# Side-chain swaps in a minibinder against a Flavobacteriales HMA domain-containing protein

The starting design is an 86-residue helical minibinder that rests its first two helices against an HMA domain-containing protein from Flavobacteriales. None of these binders has been made or assayed, so structures and outcomes alike are computed.

Target sequence: MRYLFILLFFTTSLSFAFQKEDPKVINSSFVVSGVCEMCKTRIEKGTLKINGVKYANWDINSNNLSVIYNSRKIKLDSIKKNIAALGHDTDKFKAKDEIYNSLPECCFYKTNTPH

Starting binder: DELERDLREAMEIAYREFAKTTFKYRGDILSEEELLDDLEAFMSVMMEQIVRQVPGRRERRRARRLLRRMYRYHRRRFRREIRRRA

Structure prediction before any mutation:
């Protein structure tokens, strides 16, 4: 237990010293529900409209969205909330039923298979 | 050599994917400066991911030097393409 005192003191001081790091461009990936090319367009176009997003690519087959963004301008949860607002479930936030039901019929990912 | 060939191919794939997506959705919305800043952000992530796949500290340093040179080439390429579409 003696080394824990040394580590706690050392880590606490280092944390204060390094809290001023510049914002970083971050690459994150998460699942976004969708089944078709219209879904890909809506997801990618909608994500790229978010201030601070630099790149977005959604894969139909895996449902994986890869995003590159400036963490100073936008947080990952805000990106996910924006996508859910487009009508597409994410891993953390779900689309409201009325928004999902307003999607084109070919985009009903809860009942259709990827195509 | 084989490392440089592999890095060149990876950067070509990364560039083509970025340019395709960007011109599809954002090319007529953003200024040249904004588009170049987006390329820089994207490529900084891609180059680091590529370097992590290179075994050995010496080889990773060499890979970073090569990738920076390749990035400068793709940045000029992208600027030319932006201006051609203007």
């Amino acid at each position: 237990m003696r080394y824990l005192f040394i580590l706690l003191f050392f880590t606490t001081s280092l944390s204060f010293a390094f809290q001023k790091e510049d914002p970083k461009v971050i690459n994150s990936s998460f699942v976004v529900s969708g089944v078709c090319e219209m879904c890909k367009t809506r997801i990618e176009k909608g994500t790229l409209k978010i201030n601070g997003v630099k790149y977005a690519n959604w894969d139909i087959n895996s449902n994986n969205l890869s995003v590159i963004y400036n963490s100073r301008k936008i947080k990952l949860d805000s990106i996910k909330k924006n996508i859910a607002a487009l009508g597409h479930d994410t891993d953390k936030f779900k689309a409201k039923d009325e928004i999902y039901n307003s999607l084109p019929e070919c985009c009903f990912y809860k009942t259709n298979t990827p195509h | 050599d084989e490392l440089e060939r592999d890095l060149r191919e990876a950067m070509e794939i990364a560039y083509r994917e970025f340019a395709k997506t960007t011109f599809k959705y954002r090319g007529d919305i953003l200024s040249e400066e904004e588009l170049l800043d987006d390329l820089e952000a994207f490529m900084s992530v891609m180059m680091e991911q590529i370097v992590r796949q290179v075994p050995g500290r010496r080889e990773r340093r060499r890979a970073r030097r090569l990738l920076r040179r390749m990035y400068r080439y793709h940045r000029r390429r992208f600027r030319r393409e932006i201006r051609r579409r203007a």

On binder helix 1, Tyr25 lies against target Thr41, Glu44, Lys45 and Leu48 and hydrogen-bonds to Glu44. Binder Thr21 touches target Tyr55, while binder Arg26 meets target Leu48 and hydrogen-bonds to the backbone of Val53 and Lys54.

On helix 2, Asp38 forms a salt bridge with target Lys54. Binder Ala41 sits against target Val25 and Lys54, Phe42 against target Tyr55 and Ile68, and Val45 against target Asn27 and Ile68.

Every swap is in the binder. Each design is built from and compared with the working design, meaning the best one so far.

## Design 1: Glu17Asp/Tyr25Phe/Asp38Glu

Glu17 grazes target Tyr55, Tyr25 hydrogen-bonds to target Glu44, and Asp38 pairs with target Lys54. Here's the takeaway for these conservative swaps: predicted binding deteriorates sharply.

No reliable pose emerges. Phenylalanine lacks tyrosine's hydroxyl, so losing the bond to Glu44 is a plausible cause, but the changed lengths of the two acids may also matter.

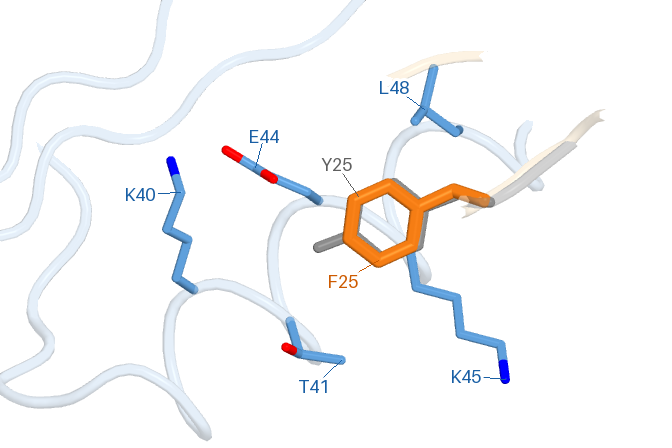
Tyr25Phe overlaid on the earlier pose near target Glu44 and Leu48, with the old side chain gray, the new one orange and target residues blue. Throughout, dashed lines are the polar contacts of just the one model drawn; the text counts only contacts that most of the models share.

## Design 2: Asp38Asn

This swap turns the acid paired with target Lys54 into a neutral amide of similar size. When it is introduced into the working design, predicted binding improves, and Asn38 is carried forward.

Asn38 still leans on Lys54, but the salt bridge goes, as does binder Arg26's hydrogen bond to that lysine's backbone. The contacts do not explain the gain. Perhaps an amide costs less to strip of water than a carboxylate.

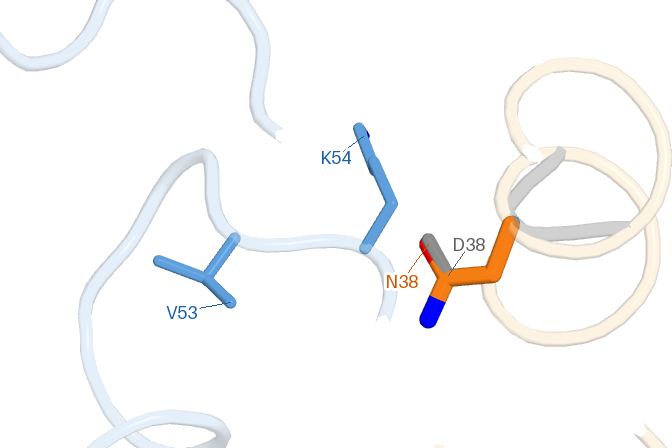
Asp38Asn beside target Val53 and Lys54, with the old binder overlaid on the new pose.

## Design 3: Tyr25Arg/Ala41Tyr/Arg52Leu

Tyr25 covers the target helix around Glu44, Ala41 meets target Val25 and Lys54, and Arg52 touches target Phe16. In this variant, predicted recognition of the target is far poorer than in the working design.

The binder cannot be placed with confidence. Losing the ring at position 25 may contribute, although the three swaps cannot be separated here.

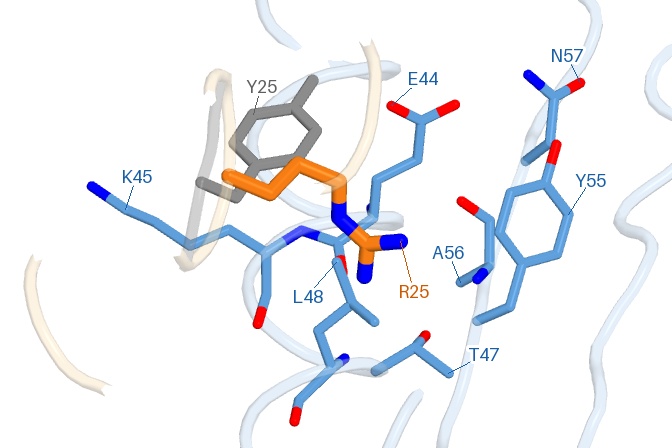
Tyr25Arg overlaid on the earlier pose, near target Glu44, Lys45, Leu48 and Tyr55.

## Design 4: Tyr25Arg/Gln53Leu

The swap of Tyr25, on the target helix, now comes with one at Gln53, which touches target Phe5 and Leu8. The consequence of this pair is that predicted binding worsens.

Arg25 forms a salt bridge with target Glu44 and a hydrogen bond to Thr41, but leaves Lys45 and approaches the positive Lys40. Binder Leu53 finds no lasting contact. Repulsion and lost packing may outweigh the new polar bonds.

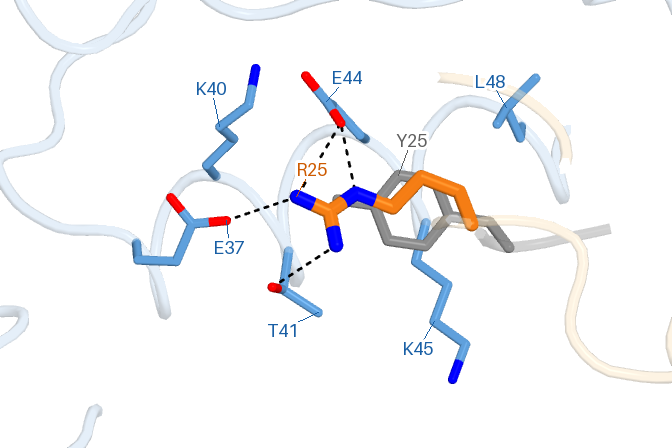
Tyr25Arg among target Lys40, Thr41, Glu44, Lys45 and Leu48.

## Design 5: Glu9Ile/Thr21Tyr

Glu9 forms a salt bridge with target Arg2, and Thr21 rests on target Tyr55. The takeaway for these larger or greasier replacements is that computed binding deteriorates.

Ile9 disengages from the target. Tyr21 reaches target Leu48, Tyr55 and Ala56, hydrogen-bonding to the Ala56 backbone, and the pose shifts. The bulky ring may gain its contacts by displacing the rest of the binder.

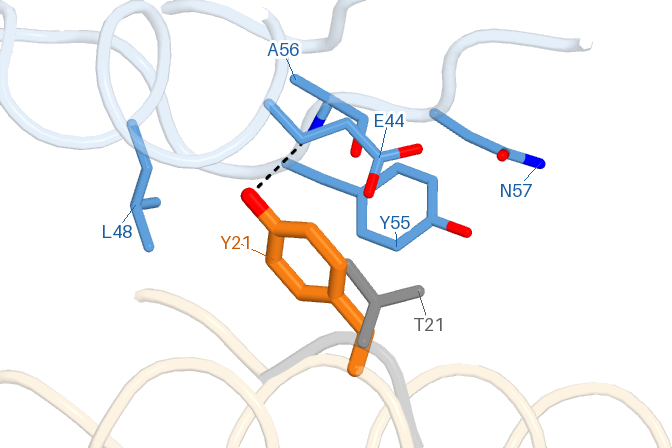
Thr21Tyr beside target Leu48, Tyr55 and Ala56.

## Design 6: Phe42Leu

In the working design, Phe42 nestles among target Phe9, Tyr55 and Ile68. When leucine takes its place, predicted binding declines steeply.

No dependable pose remains, and this lone swap is responsible. Leucine is also hydrophobic, so the site probably needs the size or flat face of a ring to fit against the target's aromatic residues.

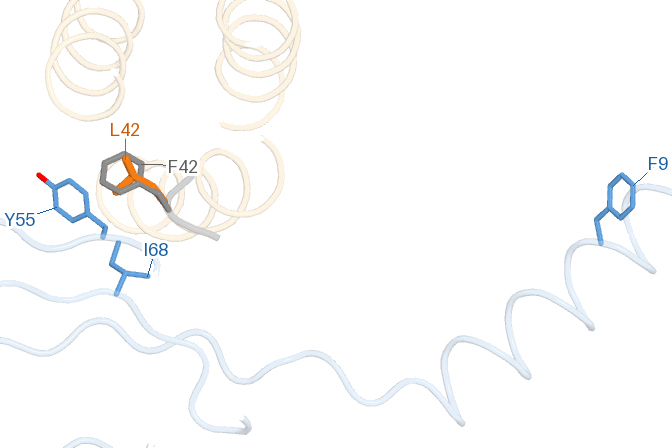
Phe42Leu with target Phe9, Tyr55 and Ile68.

## Design 7: Ala10Ser/Ile13Leu/Asp37Asn

Ala10 touches target Phe5, Ile13 touches target Ile6, and Asp37 forms a salt bridge with target Lys54. In this variant, modelled recognition is poorer than in the working design.

None of the new residues holds on to the target. The cost could come from lost nonpolar packing, the lost salt bridge, or both.

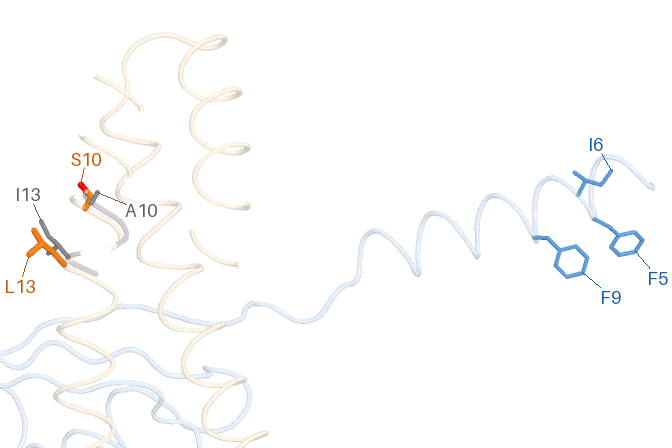
Ile13Leu and Ala10Ser near target Phe5, Ile6 and Phe9.

## Design 8: Glu9Arg/Glu17Gln

Glu9 pairs with target Arg2, while Glu17 now hydrogen-bonds to target Tyr55 and Asn57. As a consequence of replacing both acids, predicted binding improves, and both swaps are kept.

Arg9 has no stable partner, and Gln17 retains only the bond to Tyr55. Contacts alone cannot account for the gain. Reducing helix 1's negative charge may help, but neither swap can be credited separately.

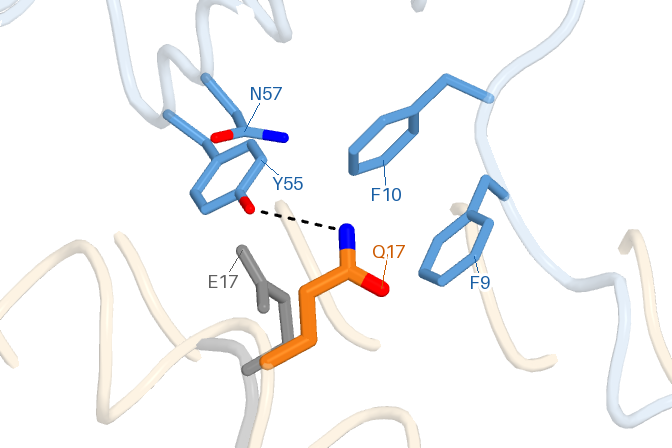
Glu17Gln near target Phe9, Phe10, Tyr55 and Asn57.

## Design 9: Ala41Asp

The methyl group of Ala41 lies against target Val25 and Lys54. Here's the takeaway for putting an acid there: predicted binding deteriorates greatly.

Asp41 keeps both neighbors and even adds a salt bridge to Lys54. That pairing probably fails to repay the cost of pulling a charge out of water beside the nonpolar Val25.

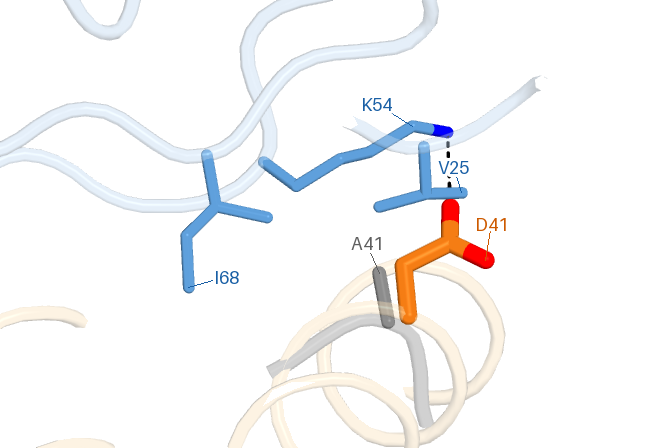
Ala41Asp with target Val25, Lys54 and Ile68.

## Design 10: Tyr25Pro/Ser44Val

Tyr25 spans the target helix from Thr41 to Leu48, whereas Ser44 has no regular target contact. When these swaps enter the working design, computed binding declines sharply.

Pro25 only brushes target Lys45, and Val44 stays unengaged, although binder Val54 gains contact with target Tyr3. Proline is the likelier culprit: it gives up the aromatic packing and hydrogen bond, and can distort a helix.

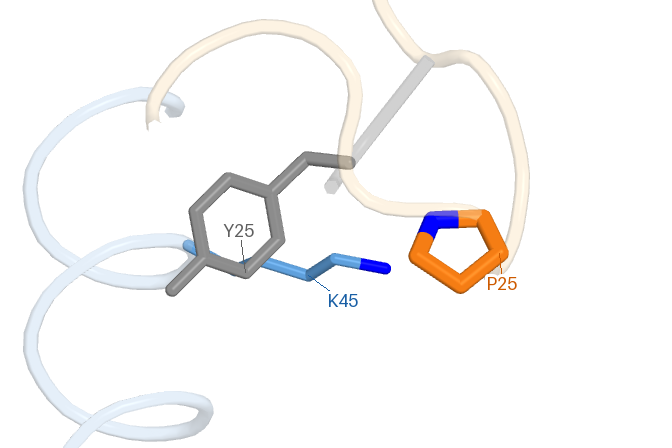
Tyr25Pro near target Lys45, with the old binder overlaid on the new pose.

## Design 11: Thr21Val/Arg26Gln/Arg57Glu

Thr21 touches target Tyr55. Arg26 no longer has a consistent target contact, and Arg57 on helix 3 has none either. In this variant, predicted recognition is improved over the working design, so all three swaps go forward.

Val21 stays on Tyr55, and Gln26 settles against target Leu48. Binder Gln17 loses its bond to Tyr55, and binder Ile29 leaves target Lys45. Valine trades threonine's hydroxyl for a methyl, which may suit an aromatic neighbor, but the gain belongs to the set.

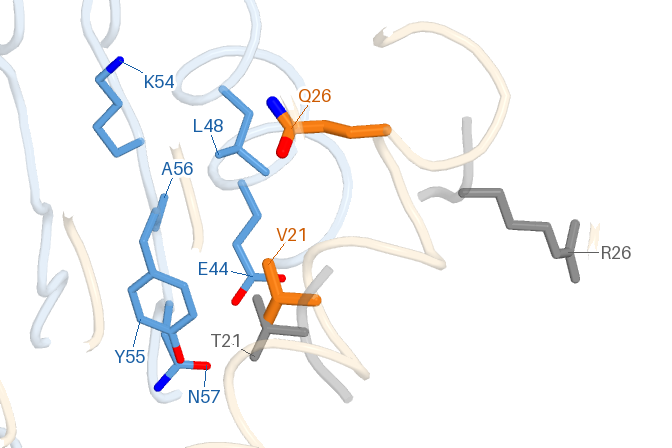
Thr21Val and Arg26Gln near target Leu48, Lys54 and Tyr55.

## Design 12: Asp37Tyr/Ala41Val/Ile50Ser

Asp37 pairs with target Lys54, Ala41 meets target Val25 and Lys54, and Ile50 rests on target Phe5. The predicted consequence of changing all three is much worse binding.

Val41 keeps its neighbors, but Tyr37 scarcely reaches Lys54 and Ser50 lets go. The pose shifts, with binder Asp6 and Ala10 leaving target Phe5 and binder Gln26 leaving target Leu48. Removing both a salt bridge and a hydrophobic contact may loosen the whole interface.

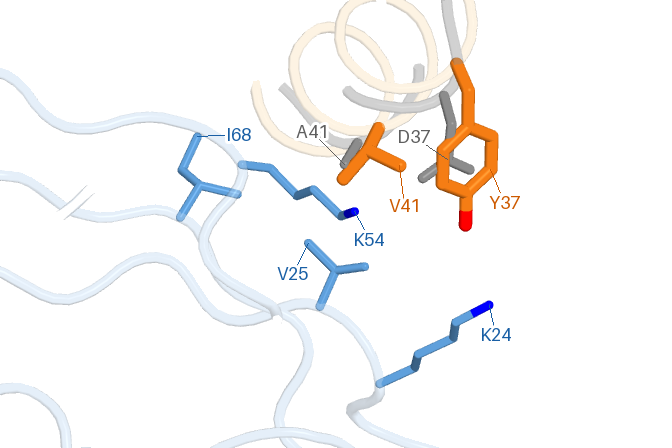
Ala41Val and Asp37Tyr near target Lys24, Val25, Lys54 and Ile68.

## Design 13: Arg9Ser

Arg9 makes no persistent contact with the target. The takeaway for Arg9Ser is that predicted binding holds steady, and the working design keeps arginine.

Ser9 is equally unengaged, so arginine itself seems unnecessary. Binder Asp6 leaves target Phe5, and binder Gln53 loses a hydrogen bond to the target Leu4 backbone, at no evident cost.

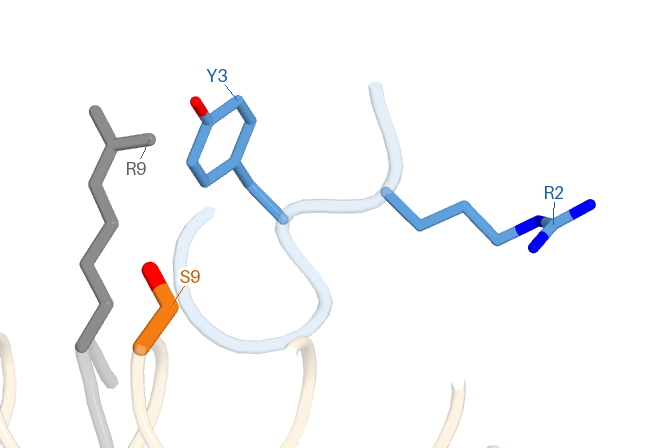
Arg9Ser near target Arg2 and Tyr3.

## Design 14: Arg9Glu/Phe18His/Val21Thr

Arg9 is free of the target, Phe18 skims target Lys54 and Tyr55, and Val21 lies on that same tyrosine. When two starting residues return alongside His18, predicted binding declines steeply.

Glu9 regains its salt bridge to target Arg2, while Thr21 touches Tyr55 and His18 grazes it. These contacts do not explain so large a drop. A more polar surface facing Tyr55, or poorer packing within the binder, might.

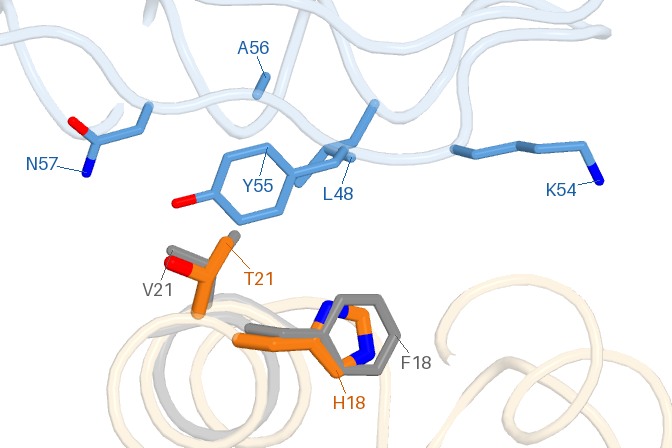
Val21Thr and Phe18His near target Leu48, Lys54 and Tyr55.

## Design 15: Leu7His

Leu7 lies against target Phe5. In the Leu7His variant, computed recognition is about equal to that of the working design, which stays unchanged.

The pose shifts: binder His7, Asp6 and Ala10 are off Phe5, while binder Phe18 settles onto target Tyr55. Either the new packing compensates, or this end of helix 1 contributes little.

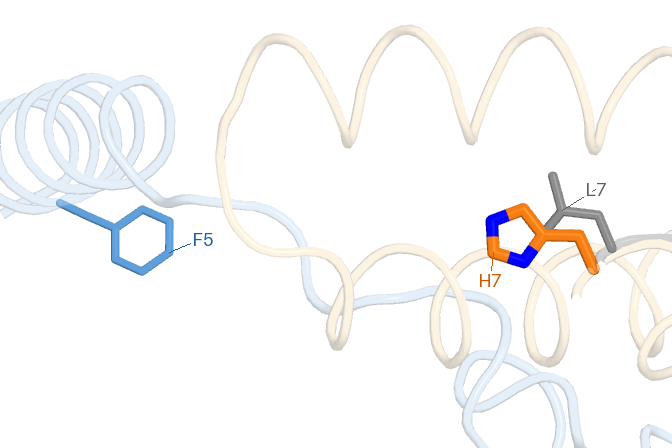
Leu7His beside target Phe5.

## Design 16: Asn38Asp/Gln49Glu/Gln53Arg

Asn38 leans on target Lys54, and Gln49 lightly touches target Leu7, Phe9 and Asn27. Gln53 meets target Leu4 and Leu7, hydrogen-bonding to the Leu4 backbone. With all three amides exchanged for charges, the consequence is worse predicted binding.

Asp38 restores its salt bridge to Lys54, but binder Asp37 loses its own. Glu49 hydrogen-bonds to target Asn27, Arg53 disengages, and the pose shifts. The adjacent acids may compete for one lysine, though lost packing at position 53 could also contribute.

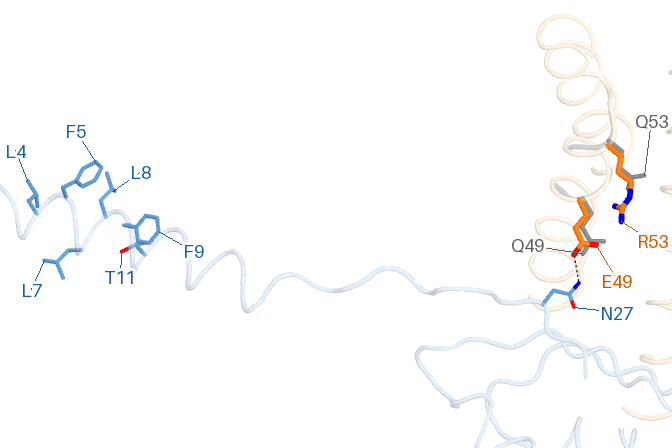
Gln53Arg and Gln49Glu near target Leu4, Leu7, Phe9 and Asn27.

## Design 17: Ala41Tyr

Ala41, next to target Val25 and Lys54, now takes a large ring with no accompanying swap. Here's the takeaway: predicted binding holds steady, and alanine stays.

Tyr41 keeps both contacts and hydrogen-bonds to target Asn70. Binder Gln17 regains its bond to target Tyr55, while binder Gln53 loses its bond to target Leu4. The site appears to have room, suggesting that aspartate's problem is charge and that Tyr41 alone does not explain Design 3.

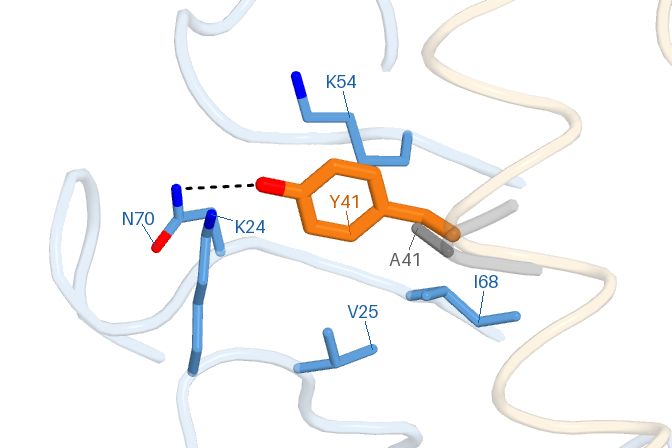
Ala41Tyr with target Val25, Lys54 and Asn70.

## Design 18: Glu2Asp

Glu2 touches target Met1, at the tip of each chain. When the shorter acid is introduced, modelled binding holds steady, and the swap is not adopted.

Asp2 no longer reaches the target reliably. Chain ends are often mobile, so this contact is probably worth little.

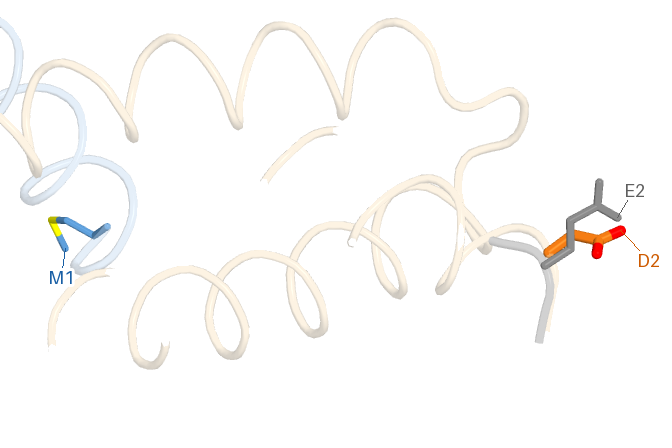
Glu2Asp beside target Met1.

## Design 19: Ala41Gly

This swap removes the methyl that Ala41 presents to target Val25 and Lys54. In the glycine variant, predicted recognition roughly matches the working design, which retains alanine.

Gly41 makes only glancing contacts, while binder Val45 picks up target Val25. That neighbor may make up for the missing methyl.

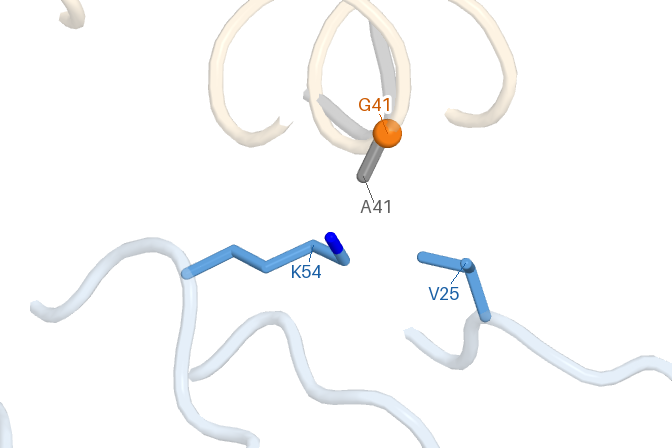
Ala41Gly near target Val25 and Lys54.

## The resulting binder

The best design is Design 11, carrying Glu9Arg/Glu17Gln/Thr21Val/Arg26Gln/Asp38Asn/Arg57Glu. It is predicted to bind far better than the start, and its interface is modelled with confidence.

Final binder: DELERDLRRAMEIAYRQFAKVTFKYQGDILSEEELLDNLEAFMSVMMEQIVRQVPGERERRRARRLLRRMYRYHRRRFRREIRRRA

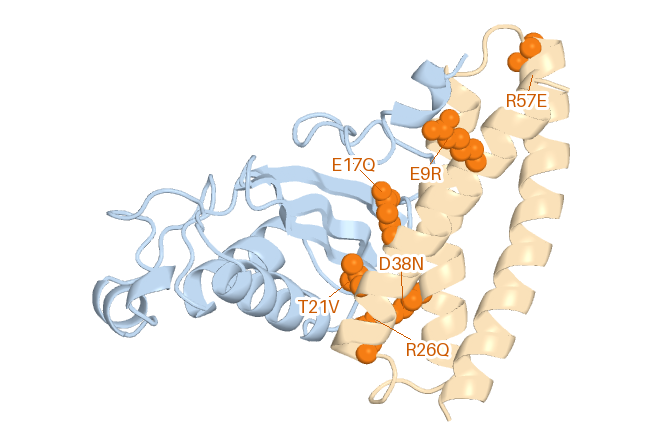
The whole final complex, with the target pale blue, the binder pale orange and side chains that differ from the start as orange spheres.

## What this target wants from a binder

The predictions favor two aromatic anchors. Binder Phe42, against target Tyr55 and Ile68, has the clearest support, since even leucine cannot stand in for it. Binder Tyr25 covers the target helix and hydrogen-bonds to Glu44. Every design replacing it fares worse, though each includes other swaps.

Around target Lys54, the favored arrangement is an acid at binder position 37, a neutral amide at 38 and an uncharged residue at 41, where glycine, alanine and tyrosine do about equally well. Binder Gln17 and Val21 near target Tyr55, and Gln26 on target Leu48, are favored as members of grouped swaps. Similarly indirect evidence supports keeping binder Ile50 and Gln53 against the target's hydrophobic N-terminal stretch. Binder positions 2, 7 and 9 each tolerate a change.

The predictions argue against losing either anchor ring, placing an acid at 38 or 41 and, less certainly, putting a bulky residue at 21. They also caution against judging a swap by its new salt bridge, since several designs gain one and are still predicted to bind more weakly.